Interviewer: The target is Tail tubular protein A: MIDELNVVNACLGSIGELPVVELTDDHPLIAAARSRLADALVQESHIKWWFNTDWETLRVANDHFIYTPADAVSVYPYRRPDLIQRGRRLWDRINSTYEMKGPVLAIVVRNLPLEDLPPQVALLVKYATVQLFQQDYDADEAKKADVAQAYTKAFVTCNAEHARQVQLNGLETLFTGRERGRLRPRQSSGIPVR

The starting nanobody is: QVKLQESGGGLVQPGESLTLSCAVSVRISNNWVFGWYRQAPGKQREMVASIFPDGEKDYLDSVKGRFTVSRDNTKNTVKLQMNSLKPEDTAIYYCNADRLTFPGFTEYWGQGTQVTVSS

Here is the predicted structure of the unmutated complex.
């Protein structure tokens, strides 16, 4: 399992520092690595992965607003291009209002914590974290190249698993040759790639 | 693979009622959104009614109170009850089914059924 300690020690090792046995607040490089881990989690969560993307009915609160989930990176309302996320609320850009008349079905893309990620995605986030960390410090060019290659390999692995997961969930479209978005049925089936 | 077949269209007088029915060729479940759309000659296709997995319904403002959408998952059917029909309701009515998938939905359409309200 790739945990926060594993990621922090990968960051330290990437700039020639000794590993730590536990996470403490009094190690300045631990704080830096943790900050870059948070950045990498957001960075990789912008992709609509099979594990961070769900259909959800967003309901109107007592103040007549629809609040998006606190961990939502992106929200895509079903057949409602007039609605976008603005801050923690849905905004109707046609009527220029936050007031909503009823519930909204939407795709919600979430920023999940490291411990909730599939192993291959946790590995991707680890290497992304190390890359961001190395930019803040004078890391050896060979070590930077090694991490960039490891990130690329991890990304290919994540895309392969994502394709398998999408295939299982959309079995009929794969077997019939009628891929999502190919013919009259229209929804972007695009899986974002970086 | 998934087929939608509309029925129940026809010619009626203003103020009369029709029930449109849509038969779905596969077992439907809670991952489908169903809708009725209409297209009058020379106009763009517009949503008339939608019924969501949780049972919520949405209607075009001009048909609210006159039209009712419903679904029966055990009979694999979706219905549109149209009351107090007006000449402006004249159109081809299409059954729509969107199967919620990752990362979007797959849409299916019927062939349409004509509804004509004589003036």

Designer: Nothing here is measured; every structure and outcome is a computed prediction.

Interviewer: Numbering sequentially along each chain, is the nanobody's T106D variant predicted to bind weaker than the starting design, or stronger?

Designer: Probably neither; the predictions are roughly equal. The pose shifts, but this CDR3 position has no steady target contact as threonine or aspartate, so the new charge appears to lack a partner. The starting design remains the current lead.

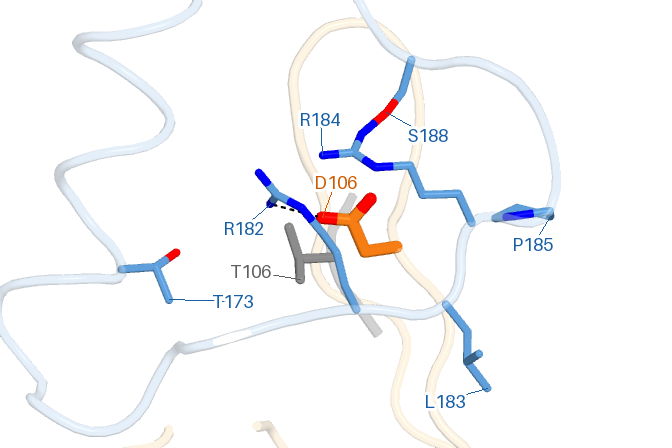
T106D near target Thr173, Arg182 and Arg184, with the old side chain gray, the new one orange and the target's residues blue. The close-ups each come from a single predicted structure, whose polar contacts are dashed; the discussion ignores those that don't recur across predictions.

Interviewer: What impact does P103D, also in CDR3, have on predicted binding strength?

Designer: Predicted strength increases, making this the current lead. The binder's proline rests against target Lys48, whereas the aspartate only grazes Lys48 and Ile107. In the shifted pose, binder Arg99 gains target Thr173, while binder Leu100 loses target Leu105, and binder Gly104 and Phe105 lose target Trp55. These contacts don't explain the gain, though a freer backbone or a negative charge near the lysine might help.

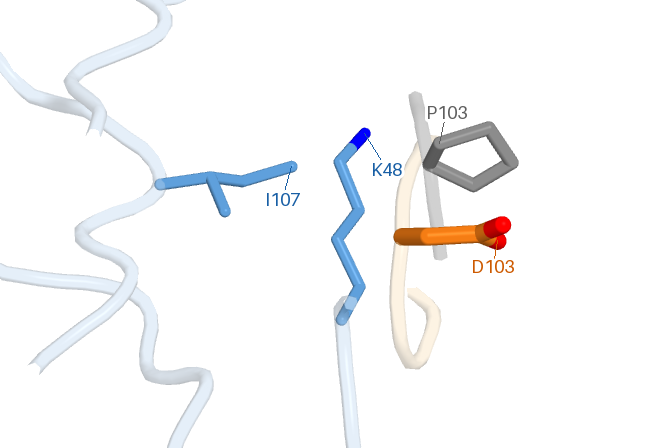
P103D with target Lys48 and Ile107, the old binder laid onto the new pose.

Interviewer: True or false: with T106D added to this design, the binder is no longer expected to bind as well as the current lead.

Designer: False; it is predicted to bind about as well. The pose moves and binder Leu100 regains target Leu105, but position 106 still makes no lasting contact. Threonine stays.

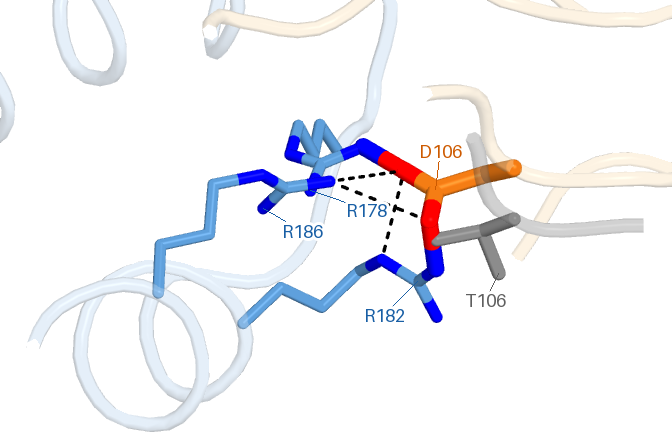
T106D near target Arg178, Arg182 and Arg186.

Interviewer: Summarise the binding consequence of F52E with E107M.

Designer: Reduced binding is predicted, so neither is kept. In CDR2, Phe52 has no steady contact in the current lead, and the glutamate settles against target Leu105, a greasy neighbor for a charge. In CDR3, methionine gives up Glu107's salt bridge to target Arg79. Either could be costly, despite new hydrogen bonds from binder Tyr37 and Asp54 to target Arg79 and Thr57, respectively.

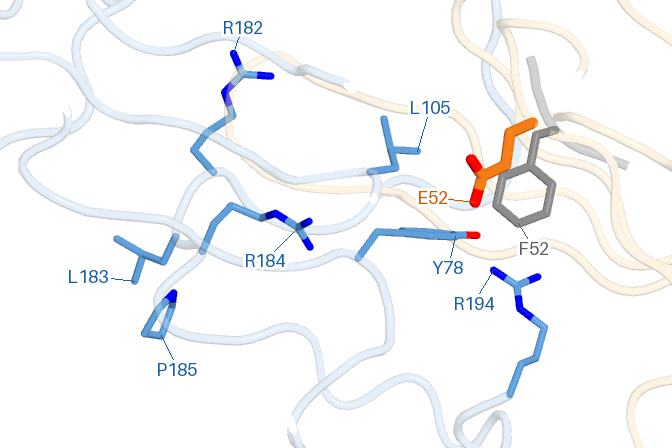
F52E with target residues including Tyr78, Leu105 and Arg182.

Interviewer: Is D54M with D98Y predicted to bind weaker than the current lead, or stronger?

Designer: Much weaker by the prediction, and the model cannot place the binder reliably. In the current lead, CDR2's Asp54 forms a salt bridge with target Arg59. CDR3's Asp98 forms one with target Arg79, and both touches and hydrogen-bonds to target Tyr78. Removing two charge pairs while adding bulk is a plausible cause, but the changes cannot be judged separately. Both aspartates stay.

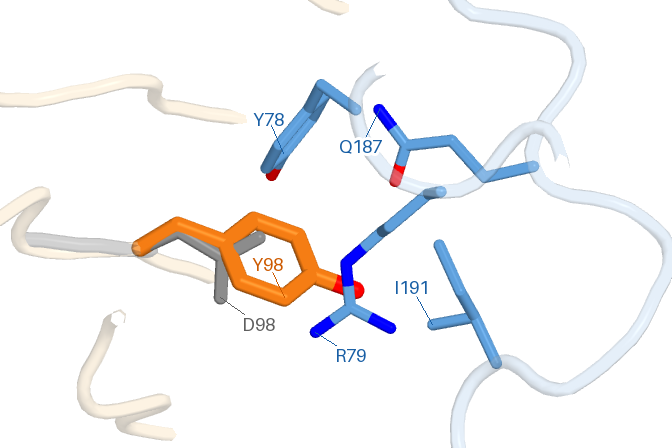
D98Y with target residues including Tyr78 and Arg79, the variant laid onto the earlier design's pose.

Interviewer: How do V33A and E56A together affect computed binding strength?

Designer: Predicted strength rises, and this becomes the current lead. CDR1's position 33 touches target Tyr78 either way. In CDR2, Ala56 stays against target Pro103 but gives up the glutamate's salt bridge to Arg59. The pose shifts: binder Phe52 gains target Pro103 and Val104, and binder Pro53 gains target Leu105, while binder Arg99 and Leu100 lose target Thr173 and Tyr78, respectively. Smaller side chains may let CDR2 settle onto this nonpolar patch, though this variant alone cannot say which change matters.

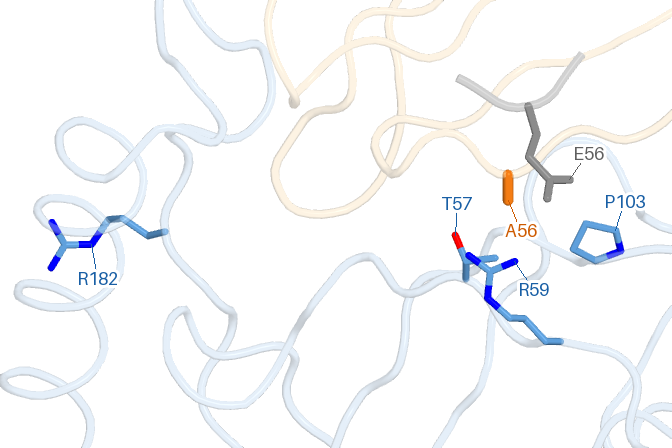
E56A with target Thr57, Arg59, Pro103 and Arg182.

Interviewer: True or false: with F52Q, the binder no longer matches the current lead.

Designer: True, it is predicted to bind far less well. Binder Phe52 now spans target Tyr78, Pro103, Val104 and Leu105, and glutamine keeps only Tyr78. As the pose moves, binder Leu100 regains that tyrosine, but binder Ala56 leaves target Pro103, and the framework's Asp61 and Lys64 lose their salt bridge and hydrogen bond to target Lys101. The broad nonpolar ring seems to seat this whole side of the nanobody, and it stays.

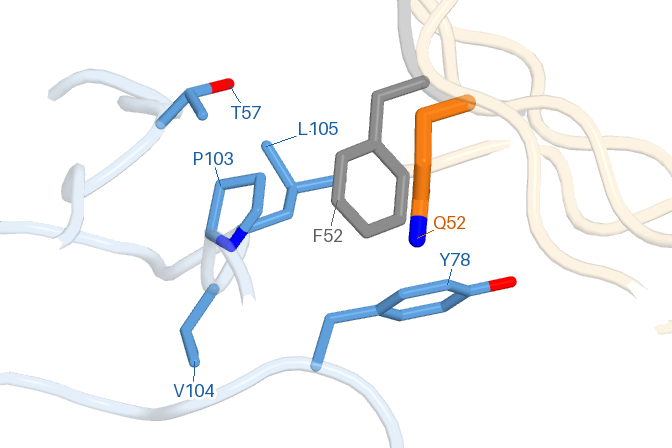
F52Q with target Thr57, Tyr78, Pro103, Val104 and Leu105.

Interviewer: What is the consequence of A56S for binding?

Designer: Essentially unaltered binding is expected. With a shift in pose, the serine trades alanine's contact with target Pro103 for a hydrogen bond to target Arg59. Either small residue seems to fit, and the current lead keeps alanine.

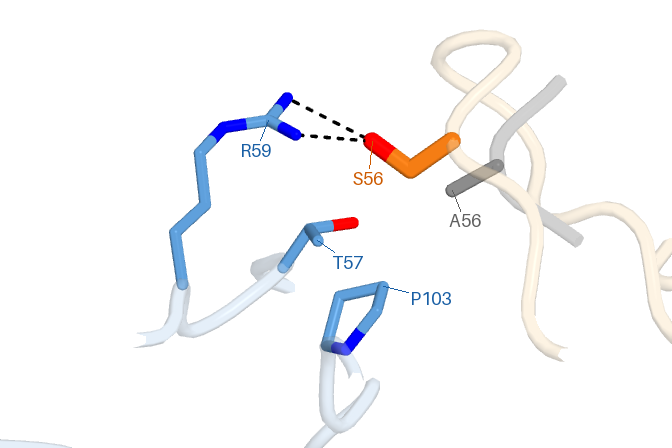
A56S with target Thr57, Arg59 and Pro103.

Interviewer: Is A33V with F102H expected to bind weaker, or stronger?

Designer: Probably neither; the predictions come out roughly equal, so the pair is not adopted. Valine touches target Tyr78 as alanine does. CDR3's Phe102 nestles among target Lys48, Trp49, Trp50, Thr53, His162, Val166 and Leu171. Histidine gives up packing against Lys48 and Leu171 but hydrogen-bonds to the backbone of Lys48 and Trp49. Those bonds may compensate for a smaller, more polar ring.

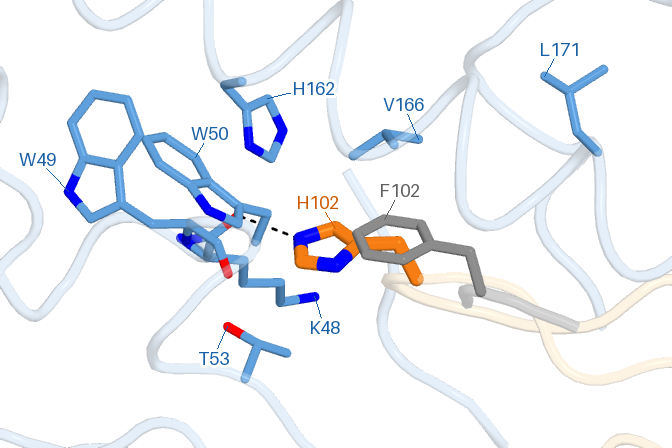
F102H among target Lys48, Trp49, Trp50, Thr53, His162, Val166 and Leu171.

Interviewer: Identify the impact of T101K, next door in CDR3.

Designer: Predicted strength is about the same. This position hydrogen-bonds to target Trp55 through the backbone, which either residue can supply. The pose shifts and binder Asp103 gains a salt bridge to target Lys48, with no evident benefit. Threonine stays.

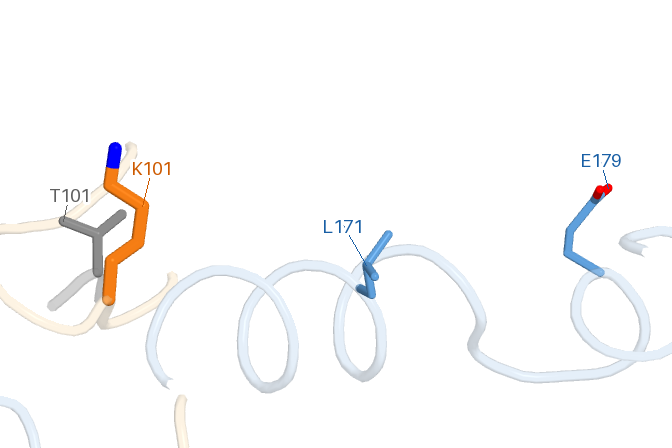
T101K near target Leu171 and Glu179.

Interviewer: True or false: D98E with F105G is predicted to bind less well than the current lead.

Designer: True by the predictions, so both are dropped. Glutamate preserves Asp98's interactions with target Tyr78 and Arg79. CDR3's Phe105 lies against those same residues, while glycine offers only a backbone hydrogen bond to Tyr78. In the new pose, binder Ala33 and Phe52 also leave Tyr78 and binder Lys64 releases target Lys101, though binder Asp58 reaches target Pro103. The missing ring is a tempting explanation, but the longer acid could also displace the loop.

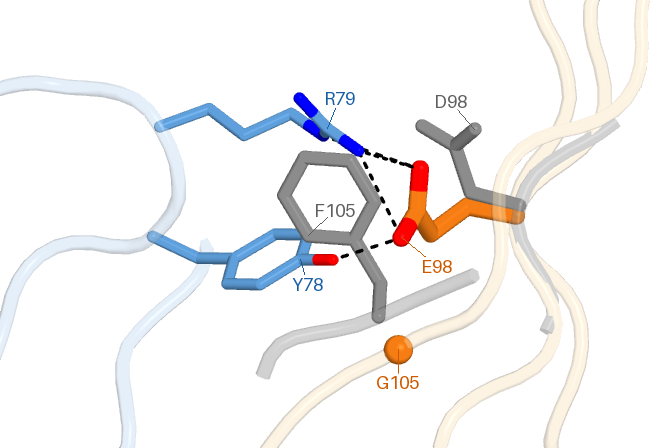
D98E and F105G with target Tyr78 and Arg79, the old binder laid onto the new pose.

Interviewer: Summarise what N96Q does to binding.

Designer: Little or nothing, in the model. At the base of CDR3, asparagine and glutamine both merely brush target Tyr78 and Arg79, so the extra length seems to find nothing useful. The current lead is unchanged.

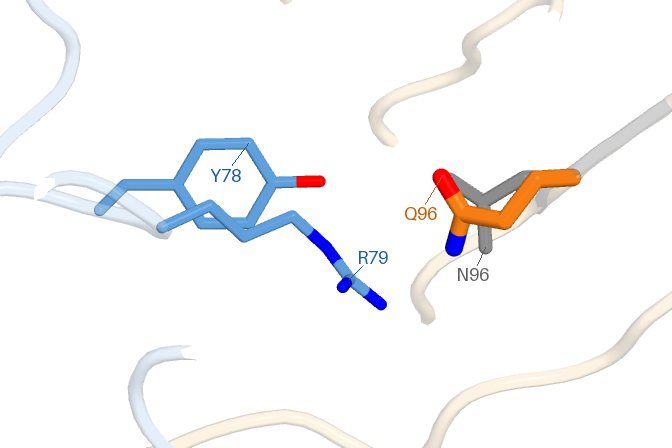
N96Q with target Tyr78 and Arg79, the old binder laid onto the new pose.

Interviewer: Is D98Q with F102Y predicted to bind weaker, or stronger?

Designer: Far weaker, as modelled, with no trustworthy pose to inspect. Glutamine lacks the charge that pairs Asp98 with target Arg79, and tyrosine's hydroxyl might crowd Phe102's pocket beside target Trp49 and Trp50. Both variants that remove the acid at 98 fare very poorly, but each carries a second change. Neither of these changes is kept.

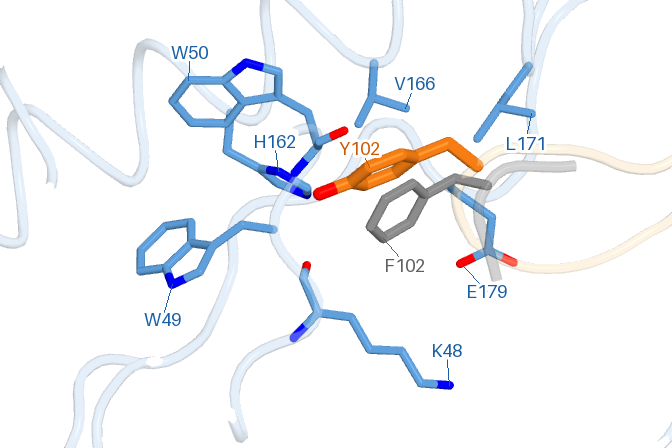
F102Y among target residues including Trp49, Trp50, His162 and Val166, the variant laid onto the earlier design's pose.

Interviewer: What impact does F105Y have?

Designer: Predicted strength is essentially unaffected. Tyrosine lies against target Tyr78 and Arg79 just as phenylalanine does, suggesting the ring does the work and the hydroxyl is simply tolerated. Phenylalanine stays.

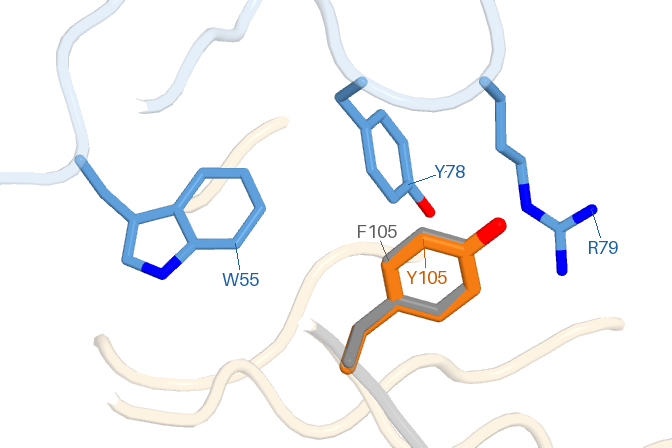
F105Y with target Trp55, Tyr78 and Arg79.

Interviewer: True or false: with D54S and R99S, the binder falls short of the current lead.

Designer: True; predicted binding is much weaker, and both are set aside. Serine keeps Asp54's hydrogen bond to target Thr57 but loses the salt bridge to Arg59. CDR3's Arg99 only skims target Phe175, and its replacement has no steady contact. The pose shifts, and binder Phe102 loses target Trp49. The broken charge pair is the clearest suspect, although Arg99 could matter for the loop's shape.

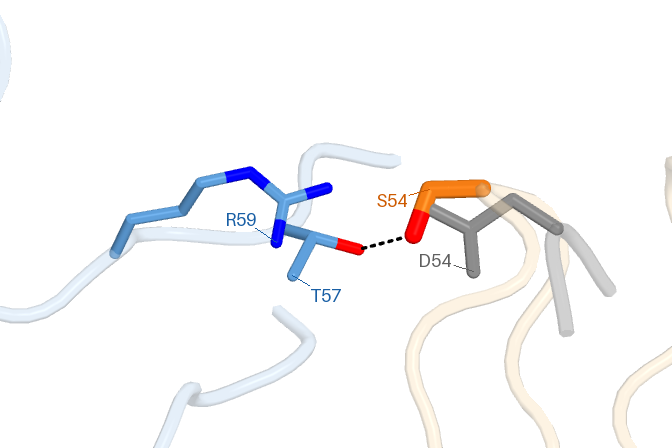
D54S with target Thr57 and Arg59.

Interviewer: What is the binding consequence of A33V alone?

Designer: Much the same binding is predicted, so alanine stays. Both residues touch target Tyr78, though the pose moves and binder Pro53 loses target Leu105. Since restoring valine has no clear cost, the earlier gain from V33A with E56A probably comes mainly from E56A.

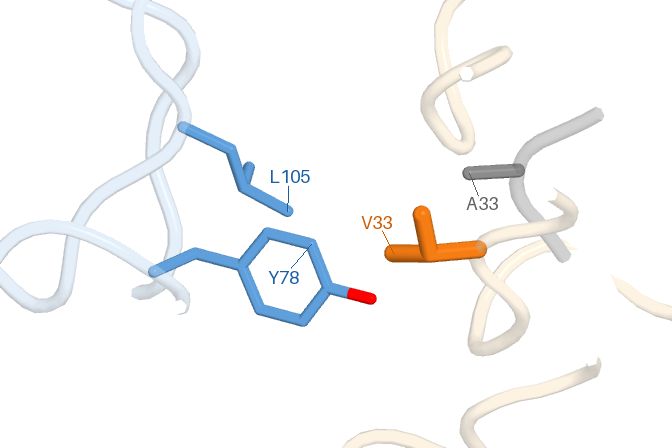
A33V with target Tyr78 and Leu105.

Interviewer: Which design is best overall?

Designer: The one carrying V33A, E56A and P103D. It has a confidently modelled interface and is predicted to bind better than the start: QVKLQESGGGLVQPGESLTLSCAVSVRISNNWAFGWYRQAPGKQREMVASIFPDGAKDYLDSVKGRFTVSRDNTKNTVKLQMNSLKPEDTAIYYCNADRLTFDGFTEYWGQGTQVTVSS

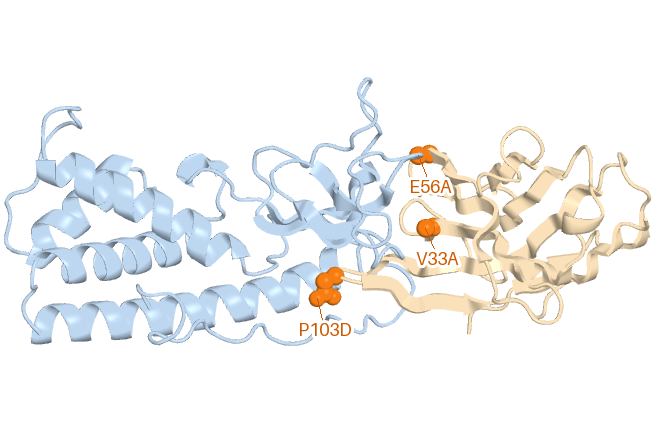
The final complex, with the target pale blue, the binder pale orange and the side chains that differ from the start as orange spheres.

Interviewer: What does this target want from a binder?

Designer: The predictions favor rings backed by acids. Binder Phe52 covers target Tyr78 and the stretch from Pro103 to Leu105. Binder Phe102 fills the pocket by target Trp49 and Trp50, where histidine also appears acceptable. Phenylalanine or tyrosine at binder 105 lies against target Tyr78 and Arg79. Binder Leu100 and the backbone at 101 hold target Trp55.

They also favor keeping binder Asp54 opposite target Arg59, and binder Asp98 and Glu107 opposite target Arg79, although that evidence comes from paired changes. Binder 56 does better small, as alanine or serine, and binder 103 prefers aspartate to proline. Binder positions 33, 96, 101 and 106 tolerate the alternatives tried.

The changes to avoid are a polar replacement for Phe52 and, less certainly, stripping the ring from 105 or neutralizing those three acids. An extra salt bridge alone is no promise of better predicted binding.